# Shaping a nanobody against deoxyhypusine hydroxylase

A phenylalanine projects from a helix of deoxyhypusine hydroxylase, our target, and several nanobody side chains gather around its ring.

Target sequence: MFALRNLGDEEAVLALGDGLQCSSALFRHEIGYVLGQMQHPAAVPALRAALECSGESPMVRHEAAEALGSIGKEECLAVLQQFRGDGERVVKESCEVALDMLEYENSGQFQYADELVRLQG

Starting nanobody: QVKLQESGGGLVQPGESLTLSCAVSVRSIHFILMGWYRQAPGKQREMVASIFSGGVIDYLDSVKGRFTVSRDNTKNTVKLQMNSLKPEDTAIYYCNAFSFSGKRLLLYWGQGTQVTVSS

Predicted starting complex, target first:
Amino acid sequence: MFALRNLGDEEAVLALGDGLQCSSALFRHEIGYVLGQMQHPAAVPALRAALECSGESPMVRHEAAEALGSIGKEECLAVLQQFRGDGERVVKESCEVALDMLEYENSGQFQYADELVRLQG
Amino acid sequence: QVKLQESGGGLVQPGESLTLSCAVSVRSIHFILMGWYRQAPGKQREMVASIFSGGVIDYLDSVKGRFTVSRDNTKNTVKLQMNSLKPEDTAIYYCNAFSFSGKRLLLYWGQGTQVTVSS
């Protein structure tokens, strides 16, 4: 039997993303935070599923939205747009911030994206 | 080279207890998350218990109240106290750990230790 000791980014990210299925909302929030720090595209399906789940804790959903904004793929933009009008205030606001960051990065007009990331961390 | 080594597995009777321990070969690495997974014959590997370096914990529903995970961040060890063992807990138990190396996320697995609960 082989034990994988040093997995590459994708396998590790997918394994960490499985933590979004855990029962503790606080644990799921921590997973979302770490995935956002990672900024790896392999996390997008799990983060999207968390944001799309209306039964999920708003704490987890807003973290997923922020993580999706940090990853910044085109797929992230579509789901963030869908949820910018969400009934949960923290989810709505996280989607709005994430979309503003994505618009800024795509426009090339402003170099203070690092400052926003630092303040949010 | 980072190596994870499980110990404490064995054969026990239903209702008995075991303590699994996982030692890591290096202390200089900060592990953001450590945990225990298990795989029974013919089944997929499943998370049993996981613990962040900050103490946030989750458990598989079927082991809550019976199993307790703990870690020692200075020694980079993680332990699983398994009480009230049932035949359904029979599996190979693996420890794992996650660390950052720069922006890369690395995942390490132990080689596993057998736990057998006779009927």

Every structure and effect on binding described here comes from computation, not from experiment. Numbering is sequential along each chain, without an antibody scheme.

That phenylalanine is target F27, met by the binder's CDR1 and CDR2 loops, while CDR3 lies across a neighbouring, mostly nonpolar patch. Each variant makes one change to the binder and is compared with the working design, the best so far.

## L106G

Is L106G, in CDR3, likely to harm binding?

Result: Yes, the predicted harm is large. Binder L106 only grazes target A12, yet with glycine no reliable complex emerges. So little contact cannot explain the loss, though glycine may loosen the loop.

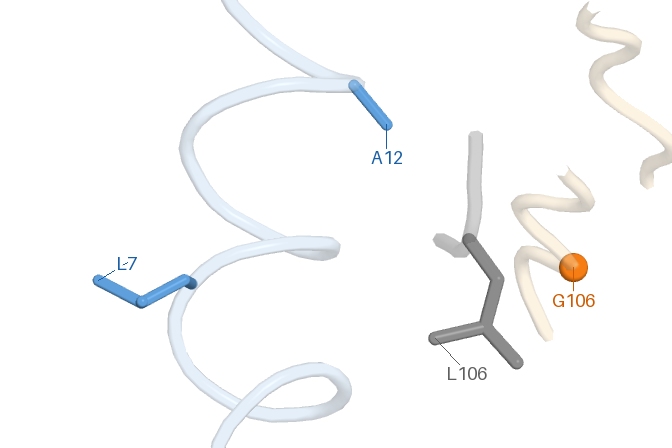
L106G near target L7 and A12, with the old side chain gray, the new one orange and target residues blue. Here and below, any dashes link polar atoms that lie close in one sampled model; the text counts only contacts that most of the models share.

## V56Y

Does V56Y, in CDR2, help or hurt the complex?

Result: It hurts badly in the prediction. The valine rests against target L26, F27 and E30, while the tyrosine variant finds no dependable placement. A large ring probably overfills this space.

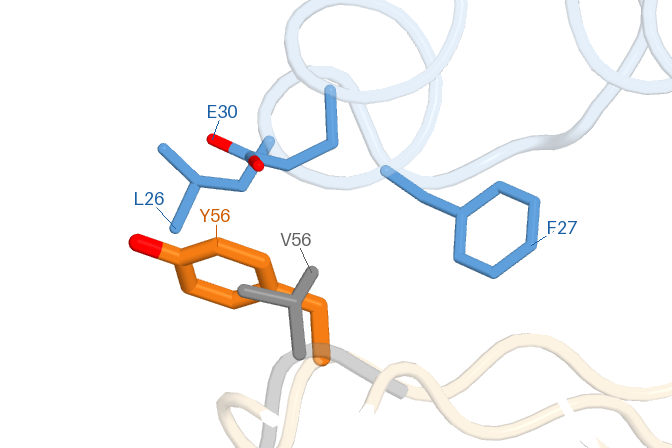
V56Y beside target L26, F27 and E30.

## L107E

Would L107E, in CDR3, leave binding unaffected?

Result: No, predicted binding drops sharply. The leucine lies against target L7 and A12, and its backbone hydrogen-bonds with that of L7. Glutamate gives no trustworthy pose, plausibly because this nonpolar surface cannot compensate a charge for losing water.

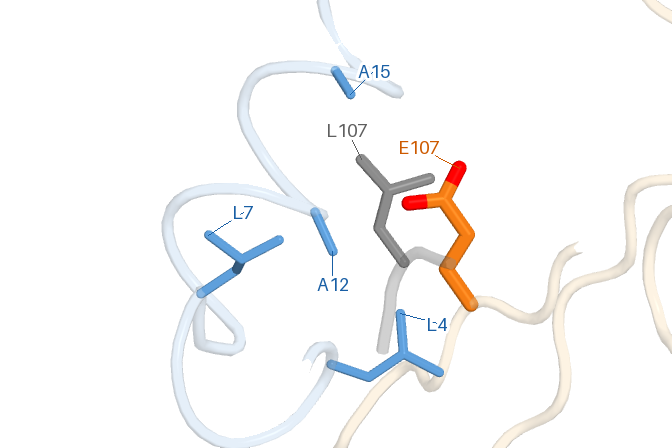
L107E among target L4, L7, A12 and A15.

## L107K

Gain, loss or no change from L107K?

Result: A large predicted loss. With lysine replacing the leucine against target L7 and A12, the complex is again uncertain. Both charges fare badly, suggesting that the sign is not the problem.

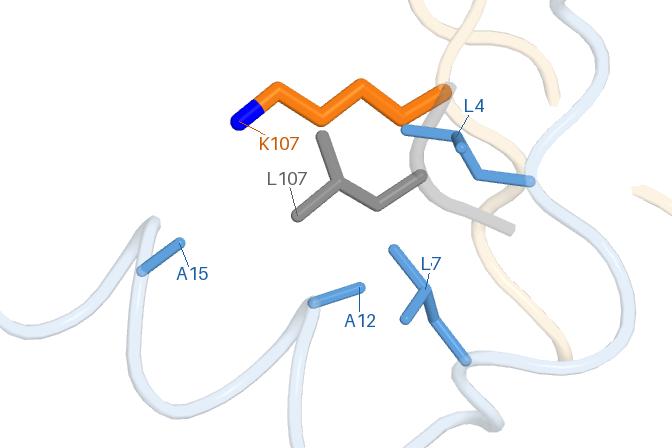
L107K among target L4, L7, A12 and A15.

## F98I

Is F98I, in CDR3, likely to be harmful?

Result: Yes, severely so in the model. The phenylalanine covers target A15 and L16, and isoleucine yields no convincing complex. Both are hydrophobic, so the ring's reach and flat shape probably matter.

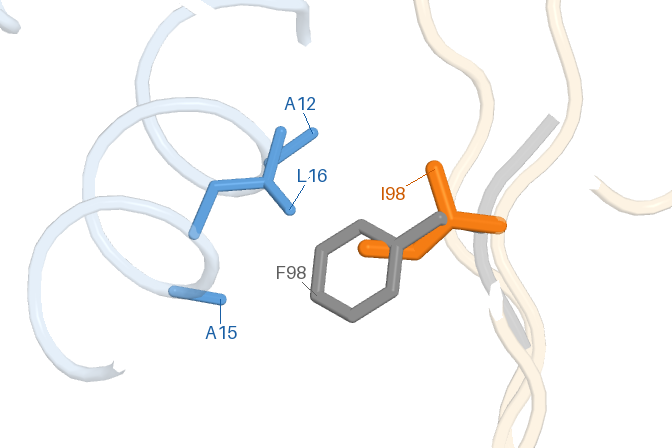
F98I near target A12, A15 and L16.

## L33D

Is L33D, in CDR1, helpful or harmful?

Result: Very harmful, by prediction. The leucine presses on target F27, whereas the aspartate variant has no settled pose. A short, charged side chain is presumably a poor partner for that ring.

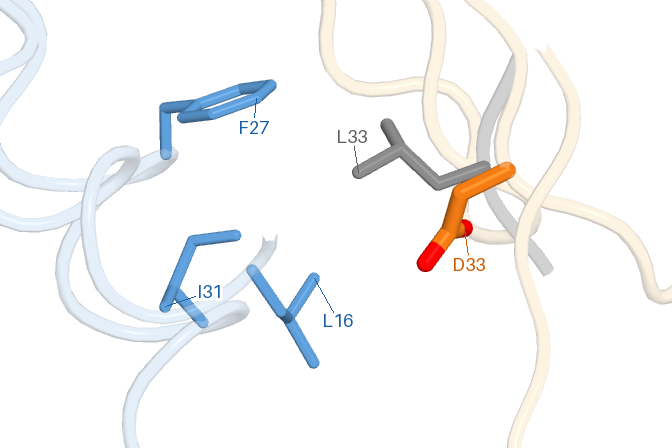
L33D laid onto the earlier design's pose, near target L16, F27 and I31.

## S101E

Is it true that S101E, in CDR3, leaves binding as it is?

Result: No, predicted binding improves. Neither serine nor glutamate touches the target steadily, and binder K103 even loses its hydrogen bond to target Q39. The contacts do not explain the gain, though the loop's conformation may be involved. S101E joins the working design.

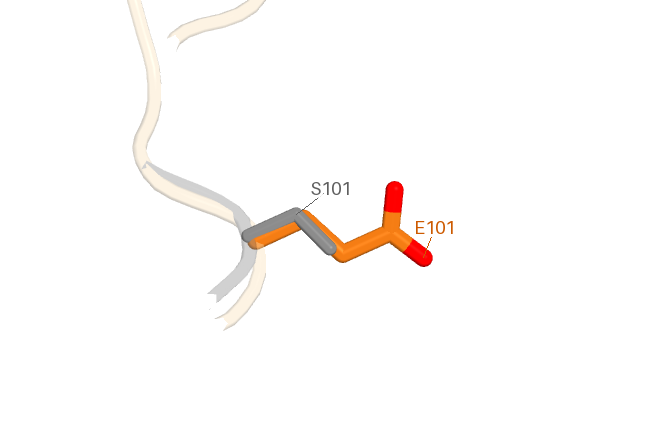
S101E, with no target residue close enough to draw.

## R104Y

Does R104Y, in CDR3, bring a gain, a loss or neither?

Result: A predicted loss. The arginine both leans on target D9 and forms a salt bridge with it. Tyrosine keeps the packing but makes no polar bond, which probably accounts for the cost.

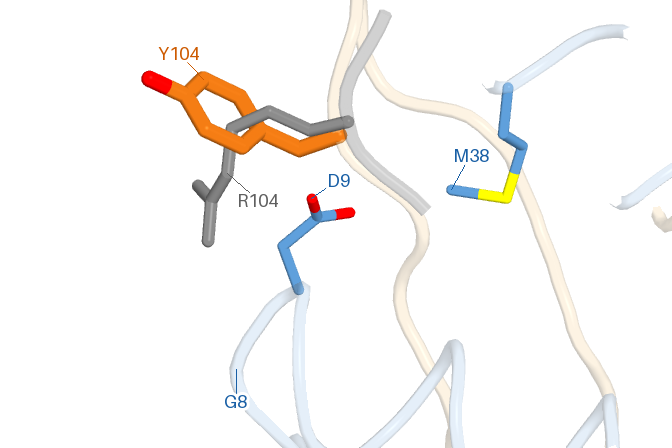
R104Y near target G8, D9 and M38.

## L107S

Should we expect L107S to harm binding?

Result: Yes, the computed loss is large. Leucine covers target L7 and A12, but serine leaves the binder without a credible placement. Serine is uncharged, so removing the leucine's nonpolar bulk seems damaging in itself.

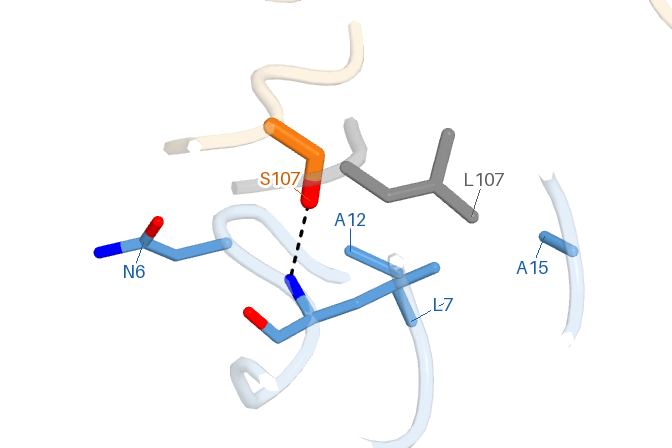
L107S near target N6, L7, A12 and A15.

## L33I

Does L33I help or harm the complex?

Result: It does great harm in the model. Leucine's isomer branches closer to the backbone, and the fit against target F27 gives way to an uncertain pose. Taken with L33D, this suggests the position needs leucine's shape as well as its hydrophobicity.

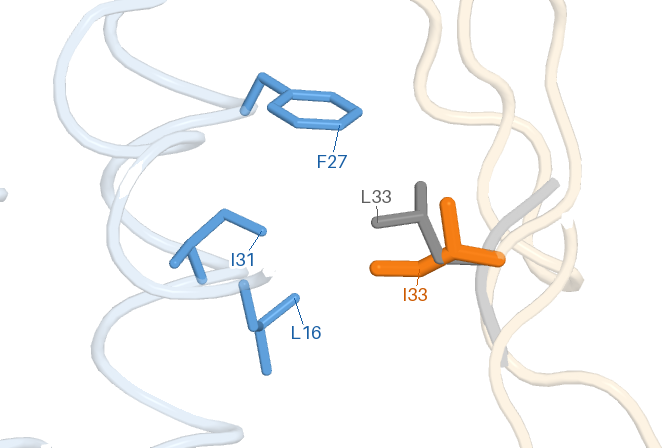
L33I near target L16, F27 and I31.

## R104H

Would binding be unaffected by R104H?

Result: Yes, it is predicted to stay about the same. Histidine still packs against target D9 and trades the salt bridge for a hydrogen bond. Comparison with tyrosine suggests that a polar bond to D9 is enough. With no gain, the working design keeps arginine.

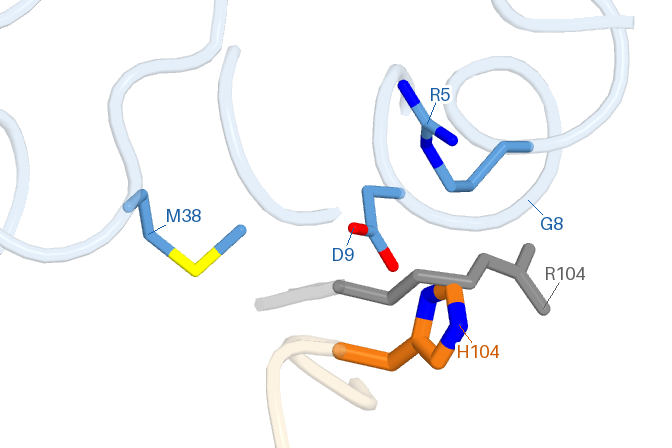
R104H near target R5, G8, D9 and M38.

## L105I

Gain, loss or no change from L105I, in CDR3?

Result: A predicted loss. Isoleucine keeps leucine's backbone hydrogen bond to target D9 and its contacts with A12, L16 and M38, but misses V13. Binder F98 now reaches target A12, while binder L107 loses its backbone bond to target L7. The different branching appears to shift the loop's seating.

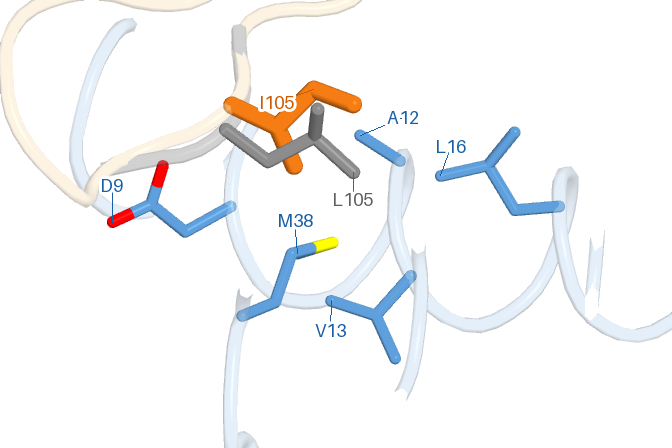
L105I among target D9, A12, V13, L16 and M38.

## I32F

Is I32F, in CDR1, likely to damage binding?

Result: Yes, heavily, in the prediction. The isoleucine sits against target V34, and phenylalanine produces no reliable arrangement. The ring may be too bulky here.

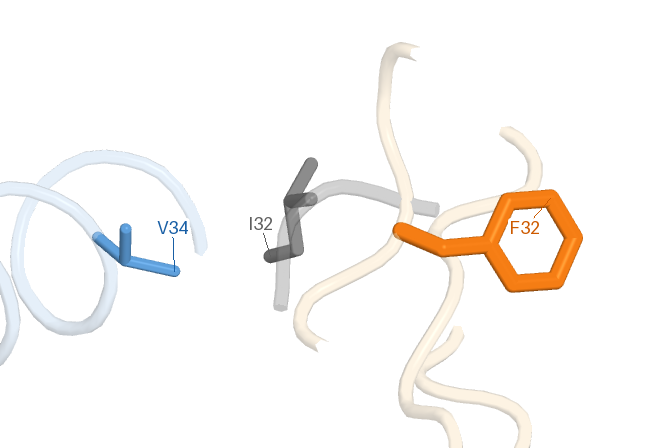
I32F laid onto the earlier design's pose, beside target V34.

## L107F

Is L107F harmful or helpful?

Result: Strongly harmful, as modelled. Phenylalanine retains the backbone bond to target L7 and the packing on L7 and A12, and adds A15. These contacts do not explain the loss: touching more of the target need not mean fitting it better.

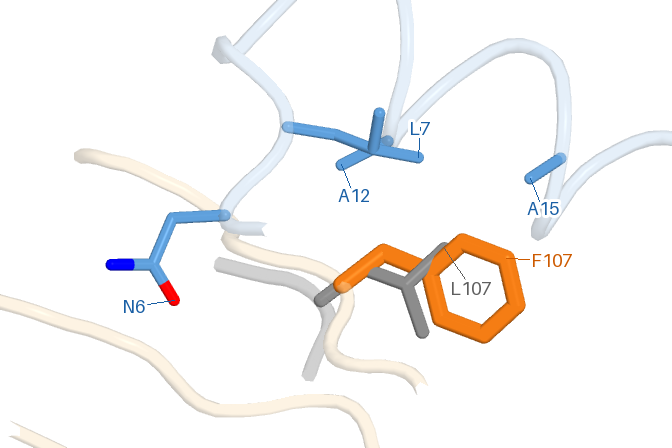
L107F near target N6, L7, A12 and A15.

## L106G revisited

With S101E present, would L106G leave binding unaffected?

Result: No, predicted binding rises. In this background the leucine rests on target N6, while glycine only brushes A12. Binder F100 gains contact with target Q37, and binder K103 regains its hydrogen bond to Q39. Glycine may let CDR3 settle differently. The earlier L106G variant lacked only S101E, so the predicted effect depends on that neighbour. L106G joins the working design.

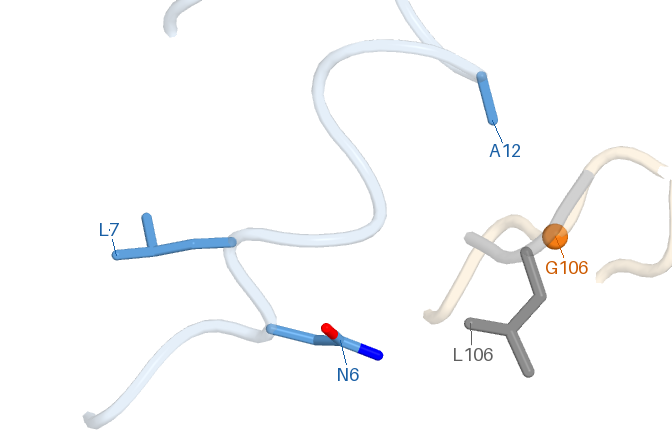
L106G near target N6, L7 and A12.

## L107W

Is L107W a gain, a loss or neither?

Result: A predicted loss. Leucine now touches only target A12; tryptophan also reaches A15 and L16 and hydrogen-bonds to A12's backbone. Binder F98 gains target M38, and binder L105 gains D9. However, in CDR2, binder D58 loses its hydrogen bonds to target S23 and its packing on S24. The large ring may tilt the nanobody away from that loop, so leucine stays.

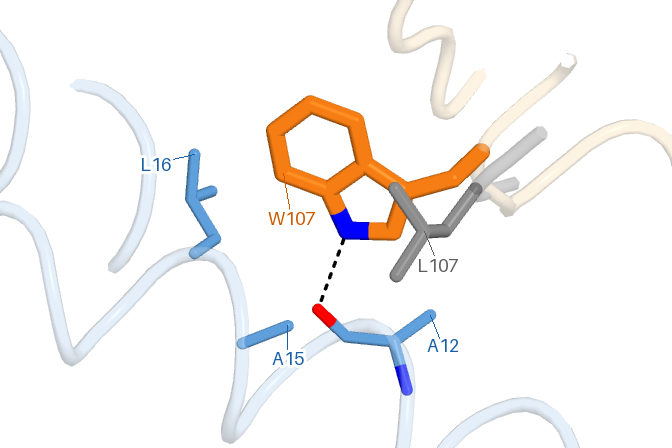
L107W against target A12, A15 and L16.

## What the target wants

The best design carries S101E and L106G. It is predicted to bind far better than the starting nanobody, with a confidently modelled interface.

Final nanobody: QVKLQESGGGLVQPGESLTLSCAVSVRSIHFILMGWYRQAPGKQREMVASIFSGGVIDYLDSVKGRFTVSRDNTKNTVKLQMNSLKPEDTAIYYCNAFSFEGKRLGLYWGQGTQVTVSS

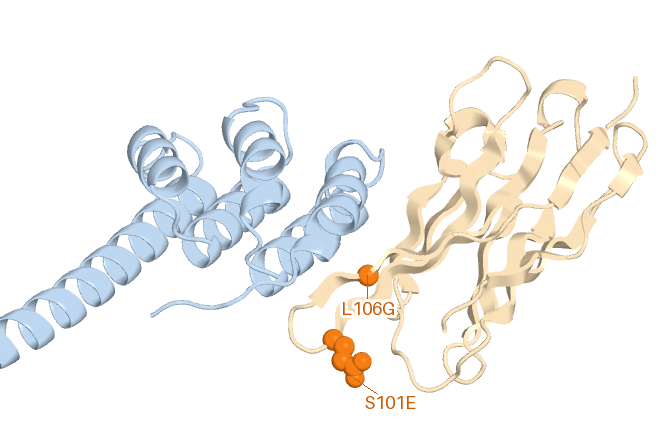
The final complex, with the target pale blue, the binder pale orange and side chains that differ from the start as orange spheres.

The predictions favor closely fitted hydrophobic side chains. Binder L33 and V56 meet target F27, joined by the unvaried S50 and F52, while binder I32 meets target V34. In CDR3, they favor aromatic F98 over target A15 and L16, leucine at 105 against A12, V13, L16 and M38, and leucine at 107 against A12. Binder F100, also unvaried, covers target V34, Q37 and M38.

Polar contacts line the edges: binder D58 and framework K64 bond to target S23, and binder K103 to Q39. At binder position 104, arginine or histidine is preferred to tyrosine beside target D9, although the final model shows only packing there. Glutamate at 101 is favored, and glycine at 106 only in its company.

The predictions argue against aspartate at binder position 33, charged or small polar residues at 107, aromatic rings at 32, 56 and 107, and isoleucine at 33, 98 or 105.